# Swapping side chains on a nanobody against a DUF7689 protein

The target was a DUF7689 domain-containing protein from a Dehalococcoidia bacterium.

Target sequence: MPPPPEEELEIVFPGLSGVSWEVASPQDTTYNCVAFAIGEVDRWWWPLALPASGGYWPQDSPRAETLEAFRATLQGRGFMPVEDEALVEGVSKLALFARSARVVHVAVQREDGRWASKLGTQWDIVHPLRALEGEEYGSVAAILARPTR

Starting nanobody, numbered sequentially along the chain: QVQLQESGGGLVQPGGSLRLSCAASGLTSLMDLNGWFRQAPGKEREFVAMILTGNGITDYADSVKGRFTISRDNGKNTVYLQMDSLKPEDTAVYYCAAGITFSLGYRSPTAYASWGQGTQVTVSS

In silico complex, binder last:
């Protein structure tokens, strides 16, 4: 049996130690953080992945790991930059995490104000936004928002 | 402790083929990223290929696309790099790497926590 992930996750993401967070899904290899953040659970969104290897990235979007490329790509799904991560009724928000000027993760805000993240090929977790900042995910570099529908 | 051991390197003529193997031990269920890098004398270590454990998604450096194939035998915890149509510029020490990455940065060596000792590939003109 695989070990419980909580201790290993708190080593990788030290900000999870001592805060309320939880695993919210089984392991699933079919979707990643970007797909999950926009409500998809059946695709692996990746700017550098080829379609033949199972990756997806919109054809007209820049294929780069930069904030600019992610903003442009997510703007195609209605997301526009906003100033902060505050919970606003009727608004869906994403957070872009960057390390060394490259986007490394995307989290989505839940209706209760906590955030959800798909961790690579592993689980969805529910967590405070900045609990994932650190060596692995860098820091929150942008917040994007669109109307909830 | 994660340990990686490469094998299969050697001397080959241009146009020839080699298959590198990387035997892994001590991997955890969070280890979802396997990669190959190479380093020629006087150059920086460069990305060659990667594979994600569970879904088989792969990526390759432009210089090797169509000639190299990464694969994994999940039952043996072994990663392979099939290298066809070899050229003198493929001469390098090849390193197997493993990581726990939840991020998009797998082309960087910093995404990998564990490394093998390397195996020499020489393509002799």
């Amino acid at each position: 049996m695989p070990p419980p992930p909580e201790e290993e996750l708190e080593i990788v993401f030290p900000g999870l130690s001592g805060v309320s967070w939880e695993v919210a899904s089984p392991q699933d290899t079919t979707y990643n953080c970007v797909a999950f953040a926009i409500g998809e659970v059946d695709r692996w969104w990746w700017p550098l992945a080829l379609p033949a290897s199972g990756g997806y990235w919109p054809q007209d979007s820049p294929r780069a790991e930069t904030l600019e490329a992610f903003r442009a790509t997510l703007q195609g799904r209605g997301f526009m930059p906003v100033e902060d991560e505050a919970l606003v009724e009727g608004v869906s928000k994403l957070a872009l995490f960057a390390r060394s000027a490259r986007v490394v993760h995307v989290a989505v805000q839940r209706e209760d104000g906590r955030w959800a993240s798909k961790l690579g090929t592993q689980w969805d977790i529910v967590h405070p936004l900045r609990a994932l900042e650190g060596e692995e995910y860098g820091s929150v570099a942008a917040i994007l928002a669109r109307p909830t529908r | 402790q994660v340990q990686l051991q490469e094998s299969g390197g050697g001397l080959v003529q241009p146009g020839g083929s080699l298959r590198l193997s990387c035997a892994a031990s001590g991997l955890t269920s969070l280890m979802d990223l396997n990669g190959w890098f190479r380093q020629a004398p006087g150059k920086e270590r460069e990305f060659v290929a990667m594979i994600l454990t569970g879904n088989g998604i792969t990526d390759y450096a432009d210089s090797v696309k169509g000639r190299f194939t990464i694969s994994r035998d999940n039952g043996k915890n072994t990663v392979y790099l099939q290298m066809d149509s070899l050229k003198p510029e493929d001469t390098a020490v090849y390193y197997c790497a493993a990581g726990i990455t939840f991020s998009l940065g797998y082309r960087s060596p910093t995404a990998y926590a564990s490394w093998g000792q390397g195996t020499q590939v020489t393509v002799s003109s």

All structures and binding effects described here were computed rather than measured.

## Step 1

The binder's serine 29 went to lysine, aspartate 59 to proline and serine 103 to alanine. The first two had grazed target Gln122 and Leu48, respectively, while Ser103 lay against target Val104 and Tyr137. Predicted binding was far weaker than for the starting design. No reliable pose emerged, leaving the cause unclear.

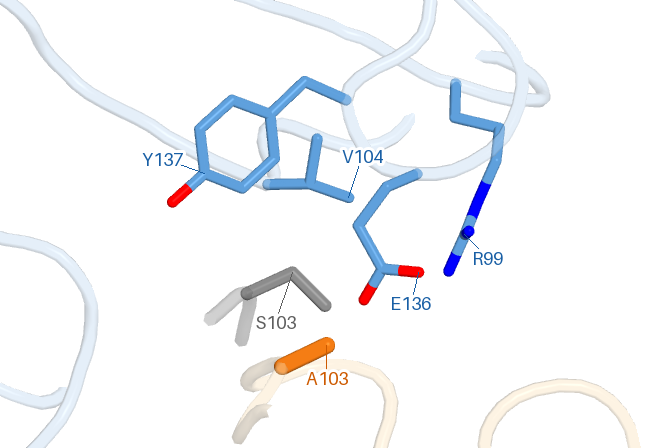
Serine 103 (gray) to alanine (orange), overlaid on the earlier pose, with target Val104 and Tyr137 in blue. Each close-up shows one of several predicted models, with close polar atoms joined by dashes; only those that persist from model to model count as bonds in the text.

## Step 2

Swapping aspartate 32 to histidine replaced a CDR1 hydrogen-bond partner of target Thr121. The variant came out far behind in the prediction. It could not be placed confidently; perhaps the bulkier ring could not reproduce that bond.

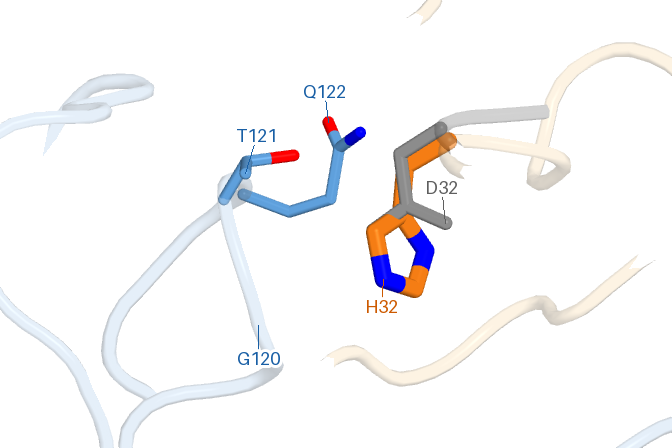
Aspartate 32 to histidine, near target Thr121 and Gln122.

## Step 3

In CDR3, isoleucine 100, which had only brushed target Glu136, went to arginine. The modelled interaction got stronger, making this the running best. Arginine formed a salt bridge with Glu136 and rested on target Val12, suggesting that both its charged tip and its long stem were useful.

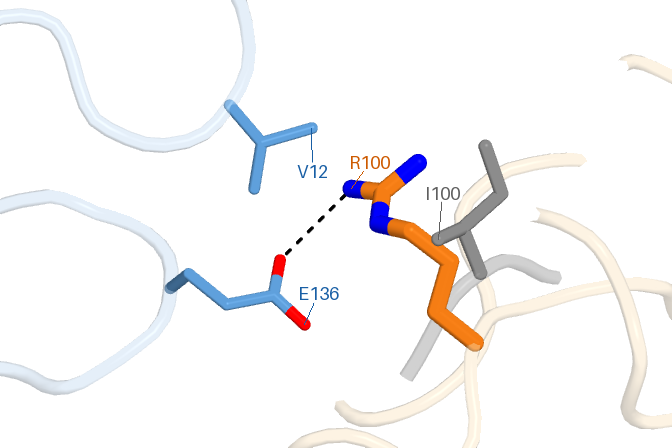
Isoleucine 100 to arginine, with target Val12 and Glu136.

## Step 4

Threonine 101 went to glycine, glycine 105 to serine and alanine 111 to arginine. The threonine had hydrogen-bonded to the backbone of target Thr121; the glycine had skimmed target Trp46 and Glu65, and the alanine target Arg99. This combination was predicted to bind far better and became the running best.

Gly101 gave up its bond, but Ser105 hydrogen-bonded to target Glu65, and Arg111 formed a salt bridge with target Glu136 despite the like charge of Arg99. These polar links plausibly helped, though no swap was isolated.

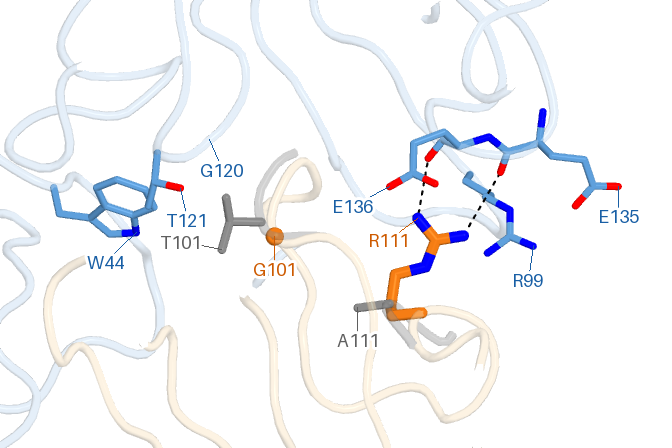
Threonine 101 to glycine and alanine 111 to arginine, with target Arg99, Thr121 and Glu136.

## Step 5

Aspartate 32 went to glutamate, isoleucine 57 to tyrosine and aspartate 59 to histidine. On the target, the first had bonded to Thr121, the second touched Trp44, Trp46 and Gly54, and the third Trp46. The result was far inferior to the running best by the score. Both new rings found contacts, but Glu32 lost the hydrogen bond, again hinting that aspartate fitted there particularly well.

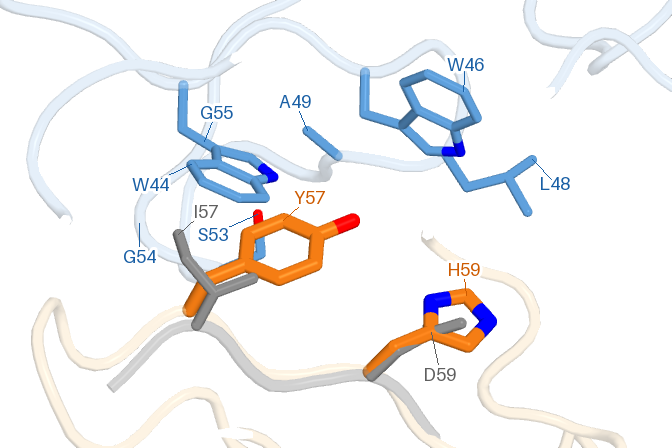
Isoleucine 57 to tyrosine and aspartate 59 to histidine, among target Trp44, Trp46 and Leu48.

## Step 6

Leucine 104 went to methionine. It had nestled against target Cys33, Val34, Phe70, Val104 and His105, pairing backbones with that Val104. Predicted binding was weaker. Methionine lay against target Trp44 and Trp46 instead and lost the backbone pairing, a likely cost in this setting.

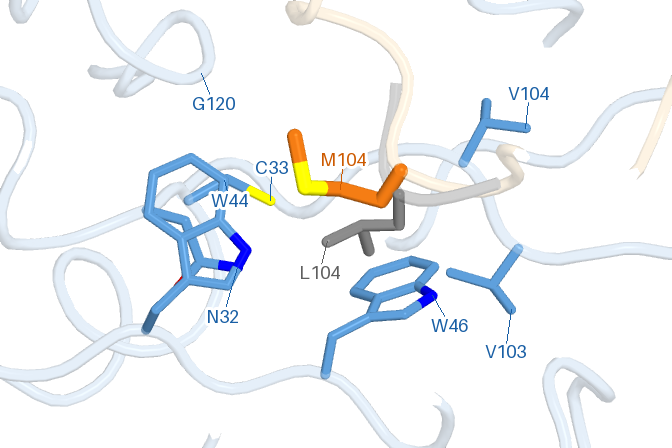
Leucine 104 to methionine, with target Cys33, Trp44, Trp46 and Val104.

## Step 7

Phenylalanine 102 went to valine, leucine 104 to alanine and serine 105 to lysine. The ring had covered a target patch including Leu9, Val12, Phe13 and Leu119, the leucine had reached target Phe70, and the serine had bonded to target Glu65. The modelled interaction got much weaker. Lysine made a salt bridge with Glu65, but the two smaller side chains shed hydrophobic contacts, which probably mattered more.

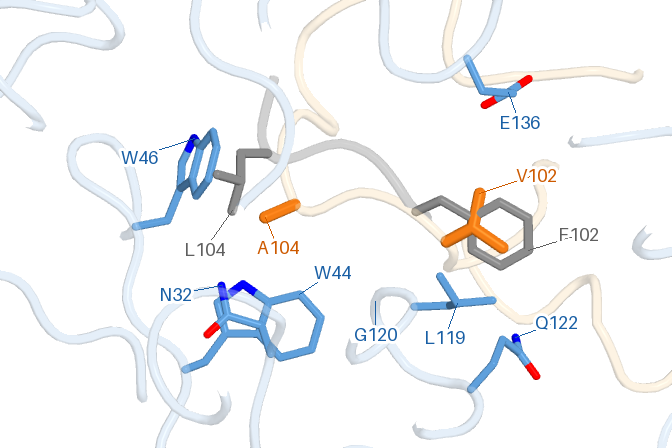
Phenylalanine 102 to valine and leucine 104 to alanine, near target Trp46 and Leu119.

## Step 8

Leucine 30, lying against target Glu8, Gln122 and Trp123, went to glutamine. This swap came out behind in the prediction. Glutamine hydrogen-bonded to Glu8, apparently too little to repay the lost packing.

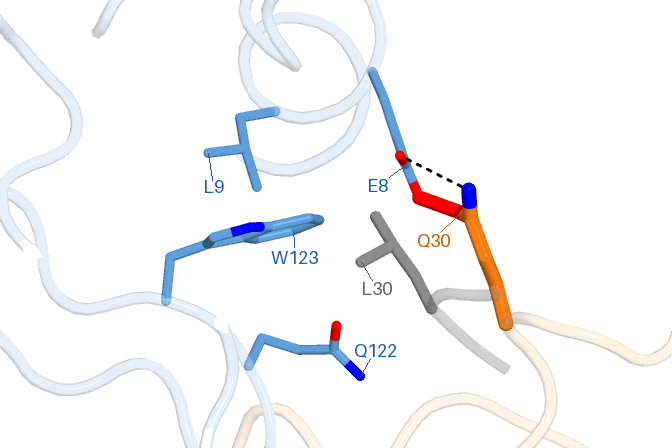
Leucine 30 to glutamine, with target Glu8, Gln122 and Trp123.

## Step 9

Aspartate 59 went to glutamate, serine 103 to alanine and leucine 104 to methionine. On the target, the aspartate had touched Trp46, the serine had grazed Val104 and Tyr137, and the leucine had occupied the site around Phe70. Predicted binding was stronger, and all three swaps entered the running best.

Glu59 reached target Leu48 and Ala49, while Ala103 settled against target Glu136 and Tyr137. Met104 this time kept the backbone pairing with target Val104, and binder Thr58 and Tyr60 engaged target Leu50. Since methionine alone had fallen behind, its effect may have depended on its companions, or been outweighed by them.

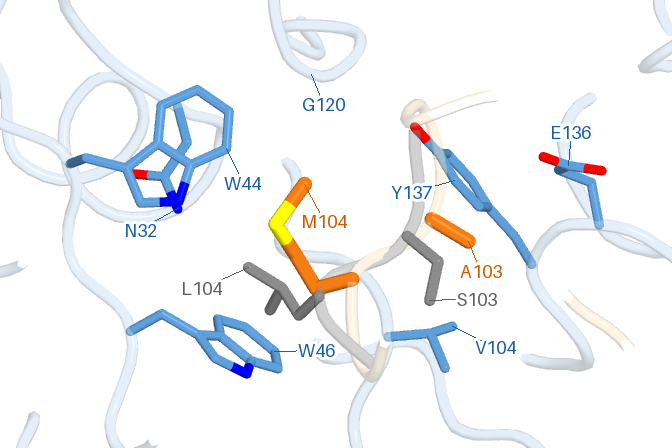
Leucine 104 to methionine and serine 103 to alanine, with target Trp44, Trp46, Val104 and Tyr137.

## Step 10

Glycine 56 went to serine, phenylalanine 102 to leucine and threonine 110 to tyrosine. The glycine had brushed target Ser53, the phenylalanine had covered the hydrophobic patch, and the threonine had hydrogen-bonded to target Arg99. The variant was predicted to bind worse. Leu102 kept target Phe13 and Leu119 but missed Leu9 and Val12, and Tyr110 touched Arg99 without bonding. Either loss could have contributed.

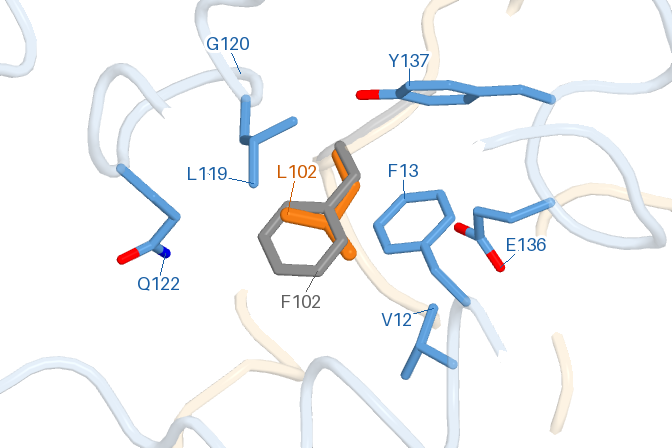
Phenylalanine 102 to leucine, near target Val12, Phe13 and Leu119.

## Step 11

Alanine 103 went to serine, methionine 104 to leucine and threonine 110 to serine. Their target partners had been Glu136 and Tyr137 for alanine, Trp44, Trp46 and Val104 for methionine, and Arg99 for threonine. By the score, this design was inferior. Leucine regained target Phe70 and Ser110 kept the Arg99 bond, but binder Thr58 lost its backbone bonds to target Leu50 and Ser53. The cost may therefore have arisen in CDR2.

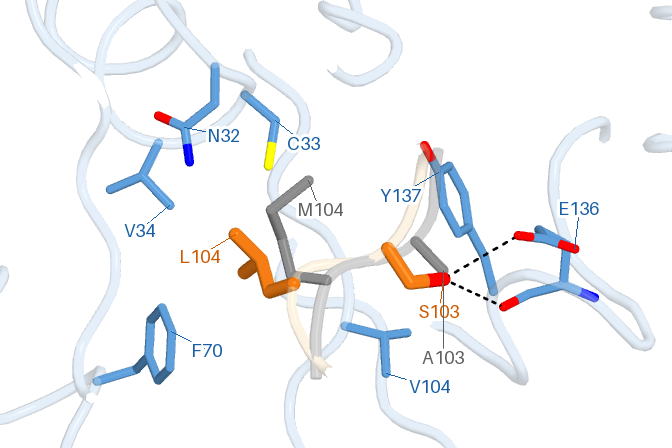
Methionine 104 to leucine and alanine 103 to serine, with target Phe70, Val104 and Glu136.

## Step 12

The binder's glycine 54 went to histidine, glutamate 59 to tyrosine and methionine 104 to tyrosine. On the target, the glycine had skimmed Thr29, the glutamate had met Leu48 and Ala49, and the methionine Trp44, Trp46 and Val104. Predicted binding was much weaker. All three rings made contact, but backbone bonds to target Val104, Leu50 and Ser53 vanished, suggesting that the added bulk displaced the loops.

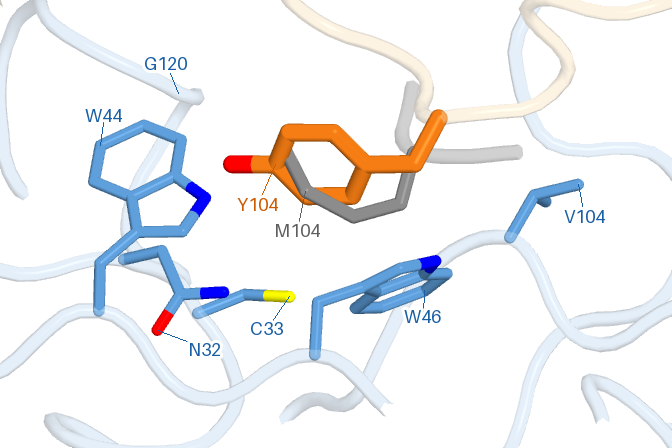
Methionine 104 to tyrosine, among target Trp44, Trp46 and Val104.

## Step 13

Glycine 56, in faint contact with target Ser53, went to glutamate. Predicted binding was about the same, and the swap was not kept. Glutamate also hardly reached Ser53, so it probably had little to gain or disturb.

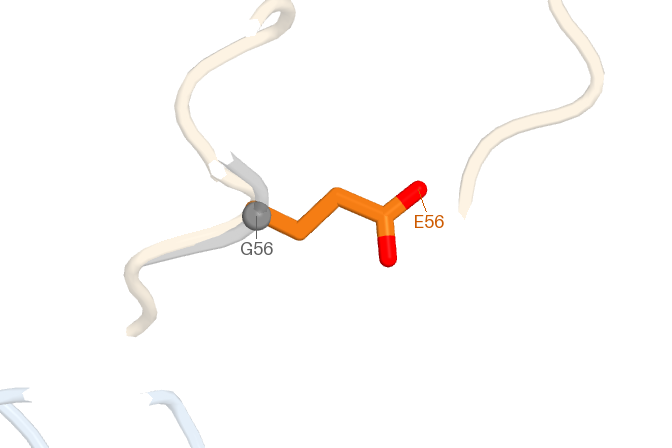
Glycine 56 to glutamate, with no target residue close enough to draw.

## Step 14

Tyrosine 106, which had grazed target Trp44 and Glu65, went to phenylalanine. The prediction came out roughly level, and the running best stood. Phenylalanine made the same light contacts, suggesting that the hydroxyl added little.

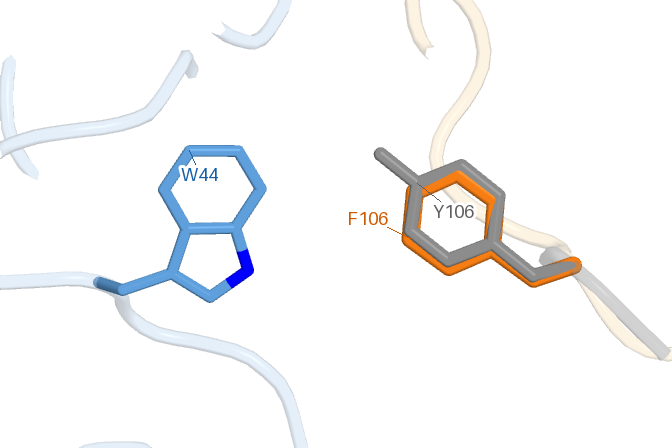
Tyrosine 106 to phenylalanine, beside target Trp44.

## Step 15

Glycine 56 went to proline, serine 105 to arginine and tyrosine 106 to lysine. Only the serine had made a firm contact, its hydrogen bond to target Glu65. The design was predicted to bind far worse. There was no dependable pose to explain why, although proline restricts a backbone and adjacent positive charges can repel.

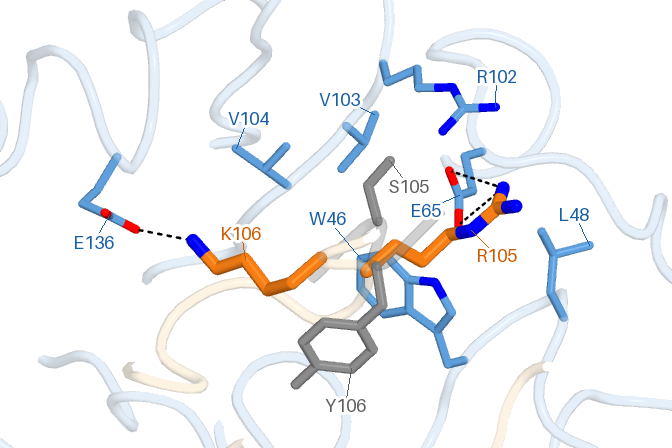
Serine 105 to arginine and tyrosine 106 to lysine, with target Trp46, Glu65 and Arg102.

## Step 16

Asparagine 55 went to lysine, arginine 100 to lysine and phenylalanine 102 to tyrosine. They had engaged, in order, the target's Thr29 backbone, its Val12 and Glu136, and its hydrophobic patch. The variant fell far behind in the prediction. Lys55 lost the hydrogen bond, Lys100 turned to target Glu8, and Tyr102 also bonded to Glu8, leaving target Phe13 and Leu119. A hydroxyl may suit that greasy patch poorly, but the effects could not be separated.

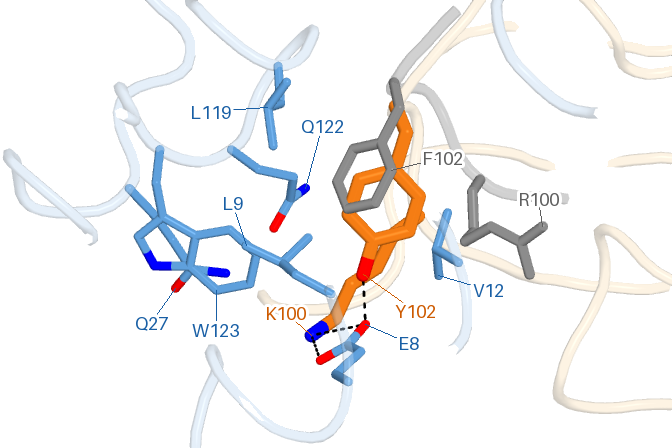
Phenylalanine 102 to tyrosine and arginine 100 to lysine, near target Glu8, Val12 and Leu119.

## Step 17

Leucine 30 went to valine, tyrosine 106 to phenylalanine and arginine 107 to lysine. The leucine had touched target Glu8, Gln122 and Trp123, the tyrosine very little, and the arginine target Leu48. The modelled interaction got far weaker. Valine kept leucine's partners, whereas Phe106 and Lys107 had no lasting contact and CDR2 lost links to target Ala49 and Leu50. As Phe106 alone had been neutral, the other swaps were likelier causes.

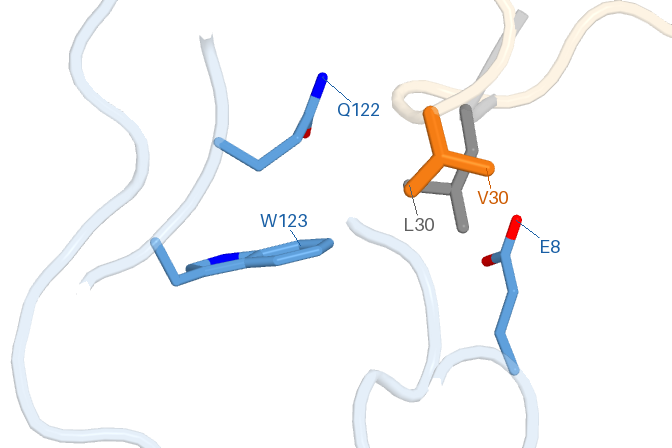
Leucine 30 to valine, with target Glu8, Gln122 and Trp123.

## What the predictions favored

The overall best came from step 9 and carried the swaps of steps 3, 4 and 9. It had a confidently modelled interface and was predicted to bind far better than the starting nanobody.

Final sequence: QVQLQESGGGLVQPGGSLRLSCAASGLTSLMDLNGWFRQAPGKEREFVAMILTGNGITEYADSVKGRFTISRDNGKNTVYLQMDSLKPEDTAVYYCAAGRGFAMSYRSPTRYASWGQGTQVTVSS

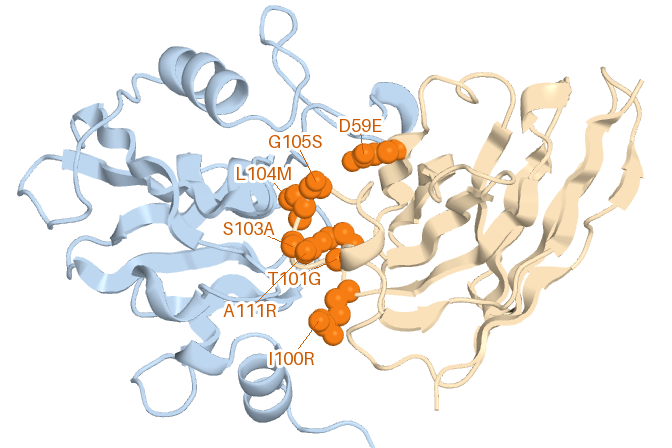
The final complex, with the target pale blue, the binder pale orange and the changed side chains as orange spheres.

The predictions favored a CDR3 with a hydrophobic center: Phe102 on target Leu9, Val12, Phe13 and Leu119, and a medium-sized nonpolar residue at 104 that preserved backbone pairing with target Val104. Methionine served there when accompanied by Glu59 and Ala103. Around this center they favored polar partners, most clearly Arg100 for target Glu136. Ser105 by target Glu65 and Arg111 by Glu136 were supported only as a group with Gly101.

Elsewhere, the preferred binder kept nonpolar Leu30 against target Trp123, short, acidic Asp32 bonded to target Thr121, and the Thr58 backbone bonded to target Leu50 and Ser53. Single swaps at the lightly engaged positions 56 and 106 made little computed difference. The predictions disfavored glutamine at 30 and histidine at 32, along with combinations that replaced Phe102, put alanine or tyrosine at 104, or introduced proline into CDR2.